Student: The target is a bacterial DUF3427 domain-containing protein, possibly just one domain of it. Its sequence is: MSPLELAMFRMFYISIWQVAPDLHSAEEVNRNLQALADSPVMLTELKELLSYNLSKIDFVDEELQQIDNCPLDLYCQYSKNQLLVGLGYINAHNLVQVGVKWLKEQGIDIFLNTLNKSEKEYSPTTMYKDYSINEWLFHWQSQSTIGDSSPTGRRYQQHGHGQHKVLLFVREFKQEYNLTAPFTLLGTANYVQHEGSKPMSITYKLDRPIPARFIKKTNKLLIG

The starting design is a 63-residue minibinder: MSEIVEEFKKLMKENAGDAEAQLDTFQSSVKALVKQGYTYEEAFEILIAALLNLRQTLKKEKR

Predicted structure:
Amino acid sequence: MSPLELAMFRMFYISIWQVAPDLHSAEEVNRNLQALADSPVMLTELKELLSYNLSKIDFVDEELQQIDNCPLDLYCQYSKNQLLVGLGYINAHNLVQVGVKWLKEQGIDIFLNTLNKSEKEYSPTTMYKDYSINEWLFHWQSQSTIGDSSPTGRRYQQHGHGQHKVLLFVREFKQEYNLTAPFTLLGTANYVQHEGSKPMSITYKLDRPIPARFIKKTNKLLIG
Amino acid sequence: MSEIVEEFKKLMKENAGDAEAQLDTFQSSVKALVKQGYTYEEAFEILIAALLNLRQTLKKEKR
């Protein structure tokens, strides 16, 4: 199995059993998959996956060329566990704090942004006006403990300038329709400038502009 | 087997937009691979890889 195929299998498995397959025995994995294959509930889980991955991906036409073997597609939606395990963080289920994850071995910072920290649902039409200056520029505030001269603050200033990368994910609300909301992938970004320290207020430039259709189509943000 | 995978990909493409037919195809292909001696884990891995390959092919055809 190629690295990309393994990443996809991990994302599939964790969406059902809530842990990466790497943390189950081979017998346990096989027993779980057999039960799924024999279950009426399989129809519901696979039906949604198949319908959106093969018949409704026509607006996703760009790839993340800066990250090798990346299983994620631009402007698609993923749960925290899916995107983390797909990027190689096997213990995704143990990550309680949502926000920032440094994948040191890959040289990738993962930014999981909730644009509105209210528990109330908001219209997708307003999402990008509050956090992006335009289709290219994104404002991001670091943790309050991160100074611009710290190792972490200096790493953030190197995003897109060498081997250090950042992936930006956004969701408008923490919950939608009484369920934990997924994150939309905006892609890789490049450090432009910052103001302040502890926290840093950073401006990033996306490698791909946010598509206009994505901003104008309020219901598409809930389809992953 | 390669023959099962190619038939699976063909049927999944032909039944795009018909999730129930696609599910039937997936389940039948899992059972066919297991009958040939694959474990359930191996069968799912093979078919998920085939879906990834098909998805990449469809993206190229659309763009």

How does it sit?

Tutor: Every structure and binding effect here is computed, with nothing measured. The binder lays its second and third helices across a largely helical surface. Its F44 and I48 meet a hydrophobic patch that includes target F12, while its L23 rests against target L43 and L46. Farther along, binder R55 and K59 form salt bridges with target D73.

Student: What does A to L at position 19 do?

Tutor: It is predicted to be helpful. In the binder's second helix, alanine touches target K47. Leucine keeps that contact and also reaches target L50, probably covering more hydrophobic surface. A salt bridge also appears between binder R63 and target E63. This design becomes the current lead.

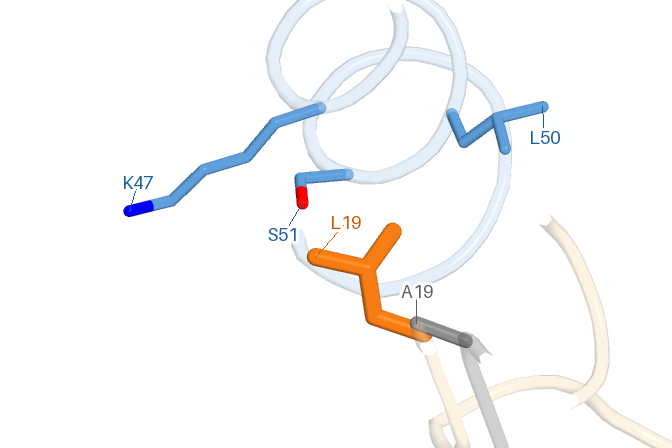
A to L at position 19 beside target K47, L50 and S51, with the old side chain gray, the new one orange and target residues blue. Each close-up shows one of several predicted models, with close polar atoms joined by dashes; a bond that most other predictions lack is treated as absent in the text.

Student: And Q to Y at position 56?

Tutor: That comes out far behind the current lead in the prediction. The glutamine, in the third helix, has no lasting contact with the target, and the tyrosine design cannot be placed reliably. The contacts don't explain the loss.

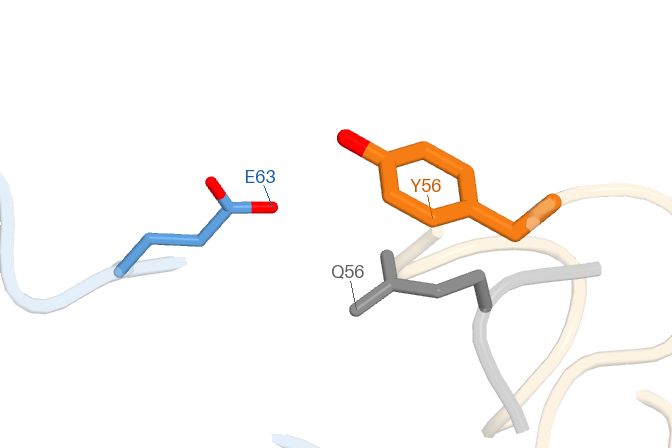
Q to Y at position 56, laid onto the earlier design's pose, near target E63.

Student: What about Q to A at position 22?

Tutor: This is expected to be a weaker binder. In the second helix, Q22 only grazes target L50 and L54, yet with alanine the binding position becomes uncertain. The longer side chain may help cover the edge of that patch.

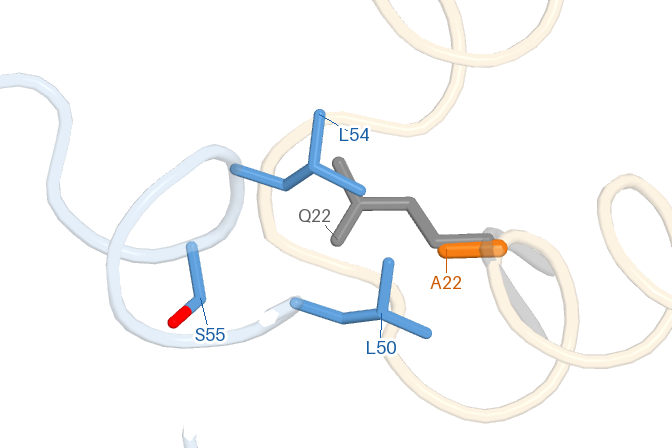
Q to A at position 22, with target L50, L54 and S55.

Student: How does L to V at position 19 compare?

Tutor: It is predicted to be very harmful. Leucine lies against target K47 and L50, while valine yields no dependable arrangement. Lost reach cannot be the whole story, since the starting design manages with alanine. Valine branches close to the backbone, which may suit this helix poorly.

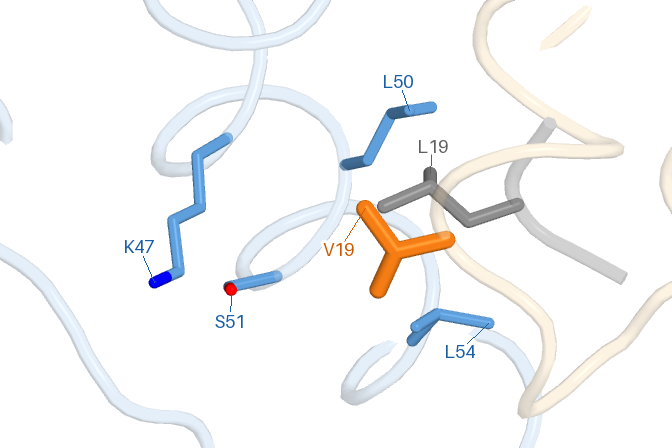
L to V at position 19, with target K47, L50, S51 and L54.

Student: What happens with I to V at position 48?

Tutor: It comes out behind in the prediction. From the third helix, isoleucine nestles among target M8, F9 and F12. Valine is one carbon smaller and may underfill that space, though the model is too unsure of its placement to show this.

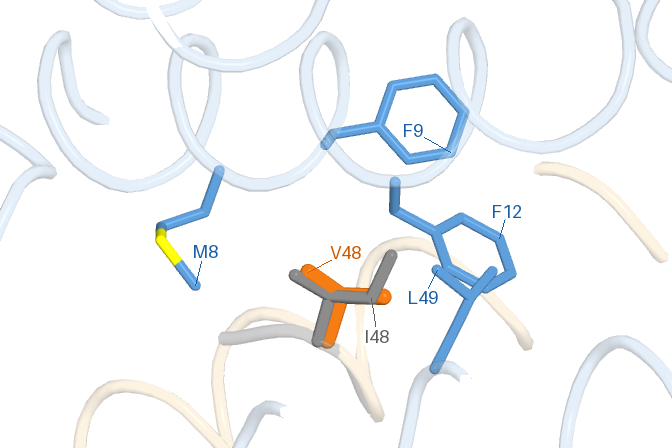
I to V at position 48, with target M8, F9, F12 and L49.

Student: And E to Q at position 45?

Tutor: That is expected to be a much stronger binder. Both side chains extend from the third helix to target M1 and F9, so the contacts alone don't explain it. Glutamine keeps the length but drops the negative charge, which is plausibly costly beside nonpolar residues. The current lead now carries L19 and Q45.

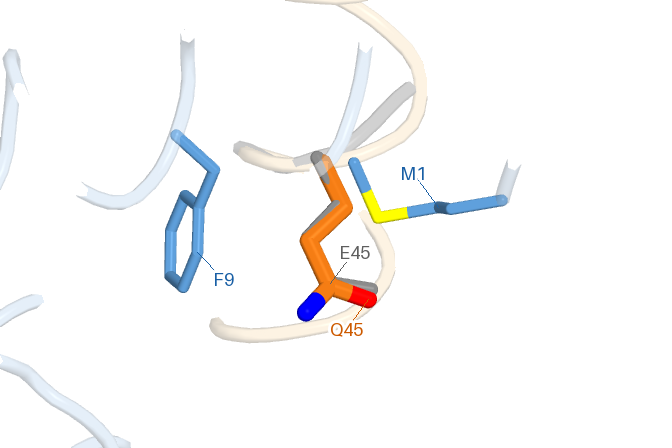
E to Q at position 45, with target M1 and F9.

Student: Next door, what about F to I at position 44?

Tutor: The change is predicted to be very harmful. Phenylalanine contacts target F12, L33, L36 and A37. Isoleucine keeps F12 and L33 and picks up F9, but loses L36 and A37. Elsewhere, binder E41 gains target L33, while binder L23 loses target L43. The large ring seems to fill this site in a way isoleucine cannot.

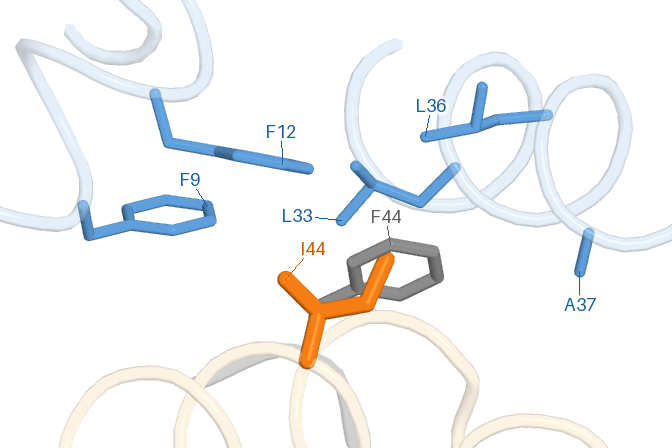
F to I at position 44, with target F9, F12, L33, L36 and A37.

Student: What does R to Y at position 63 do?

Tutor: It falls far behind in the prediction. In the current lead, this terminal arginine hydrogen-bonds to the backbone of target D61. Tyrosine trades that for contact with target V60. This stretch of the target is acidic, so a positive side chain probably suits it better.

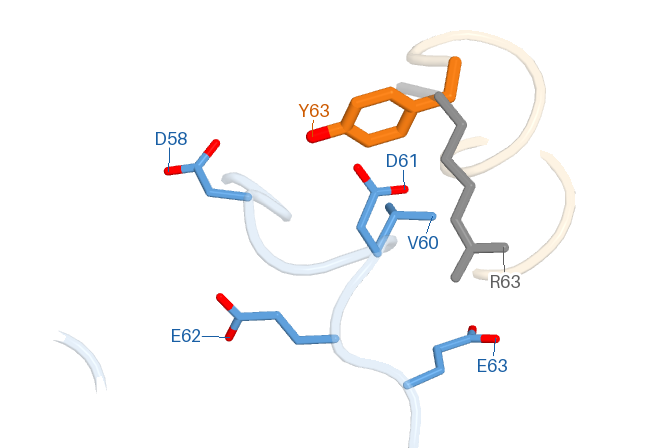
R to Y at position 63, with target D58, V60, D61, E62 and E63.

Student: And Q to N at position 45?

Tutor: Expect a much weaker binder. Asparagine touches target M1 and F9 just as glutamine does, so the contacts give no clear cause. Being neutral is evidently not enough: the shorter side chain may fit less snugly, and asparagine is generally less comfortable in helices.

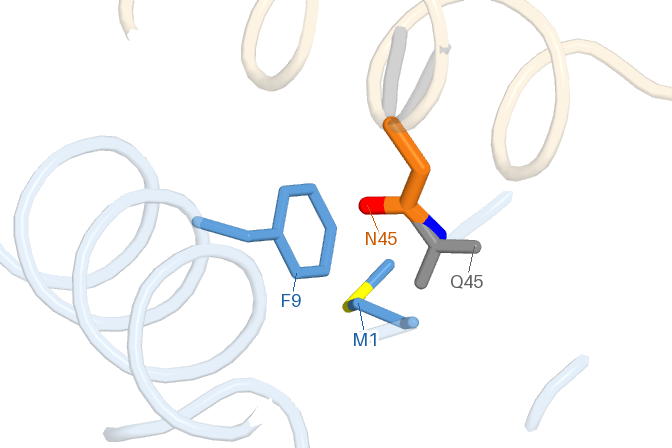
Q to N at position 45, with target M1 and F9.

Student: How about Q to H at position 22?

Tutor: That is predicted to be very harmful. Glutamine's light touch on target L50 and L54 gives way to a design with no trustworthy placement. Since alanine also loses here, glutamine's combination of length and flexibility may matter, but such faint contacts are thin evidence.

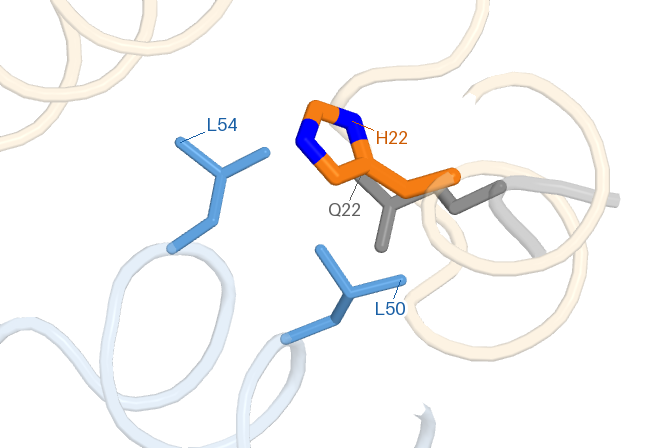
Q to H at position 22, laid onto the earlier design's pose, with target L50 and L54.

Student: What about F to V at position 44?

Tutor: It comes out far behind in the prediction. The ring that spans target F12, L33, L36 and A37 is gone, and the model no longer settles on how the binder sits. As with isoleucine, a smaller, branched side chain seems a poor substitute.

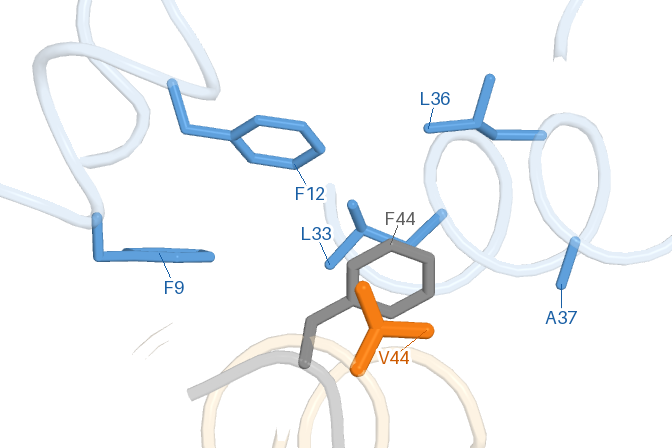
F to V at position 44, laid onto the earlier design's pose, with target F9, F12, L33, L36 and A37.

Student: And E to Y at position 41?

Tutor: This design is expected to be a weaker binder. Early in the third helix, glutamate touches target F9 and V29, and its backbone hydrogen-bonds to target N30. Tyrosine keeps all that and adds packing against target A26, N30 and L33. The contacts don't account for the loss, and they show that touching more of the target is no guarantee of improvement.

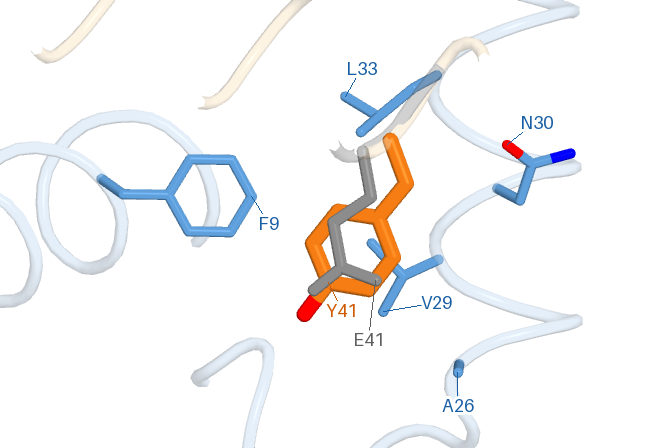
E to Y at position 41, with target F9, A26, V29, N30 and L33.

Student: What happens with L to H at position 58?

Tutor: The prediction makes it very harmful. This third-helix leucine only brushes target L54, and with histidine the complex is uncertain. A more polar ring might disturb the helix or its hydrophobic surroundings, but the contacts don't establish that.

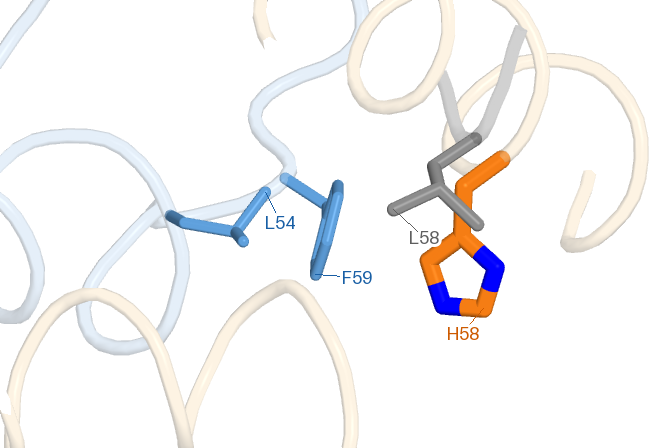
L to H at position 58, laid onto the earlier design's pose, with target L54 and F59.

Student: And K to A at position 62?

Tutor: It comes out ahead in the prediction. At the end of the third helix, lysine just skims target F59, and alanine has no persistent target contact. No new interaction explains the gain, though alanine may steady the helix. A62 joins L19 and Q45 in the current lead.

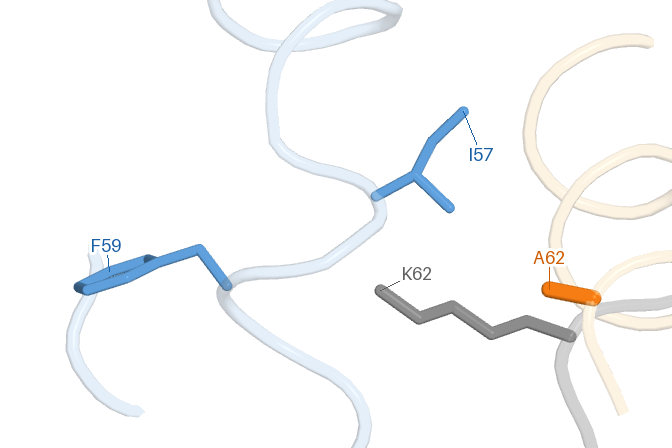
K to A at position 62, with target I57 and F59.

Student: What about A to R at position 16?

Tutor: That is expected to be a far weaker binder. Alanine sits in the loop between the first two helices, without regular target contact. Arginine just reaches target L54, perhaps bringing charge to a hydrophobic edge with little in return.

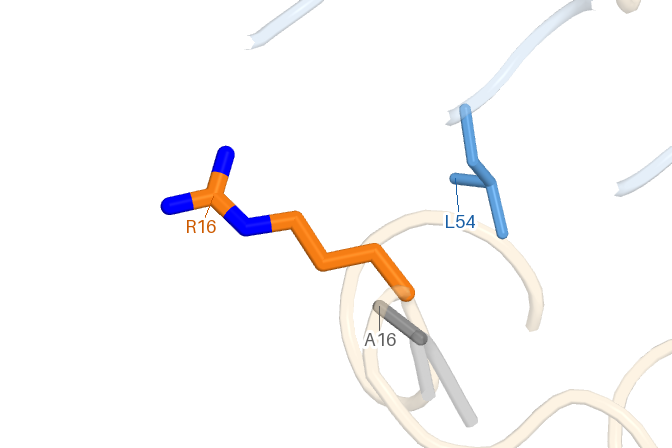
A to R at position 16, with target L54.

Student: Which design is best overall?

Tutor: The one combining A to L at position 19, E to Q at position 45 and K to A at position 62. It comes out far ahead of the start in the prediction, with a confidently modelled interface. Its sequence is: MSEIVEEFKKLMKENAGDLEAQLDTFQSSVKALVKQGYTYEEAFQILIAALLNLRQTLKKEAR

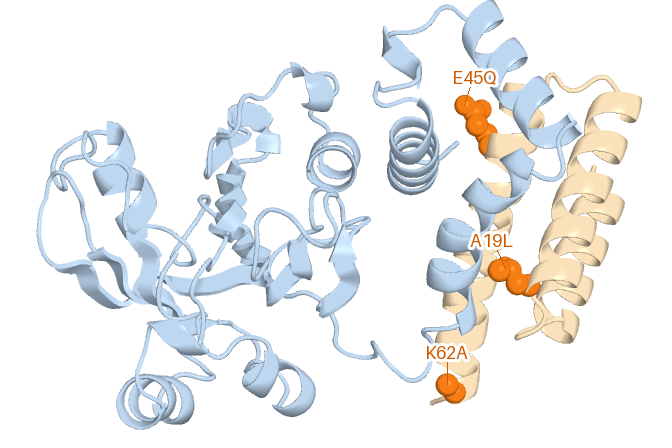
The whole final complex, with the target pale blue, the binder pale orange and side chains that differ from the start as orange spheres.

Student: So what does this target want from a binder?

Tutor: The predictions favor well-filled hydrophobic sites: the binder's phenylalanine at 44 against target F12, L33, L36 and A37, its isoleucine at 48 against target M8, F9 and F12, and its leucine at 19 against target K47 and L50. Binder L23, Y40, L51 and L52 extend the packing, and R55 and K59 pair with target D73, though no design tests those positions.

Around that core, they favor a long, neutral glutamine at binder position 45, alanine at 62, and keeping Q22, E41, L58 and R63. They disfavor smaller branched residues at 19, 44 and 48, asparagine at 45, and added bulk at 16, 41 and 56.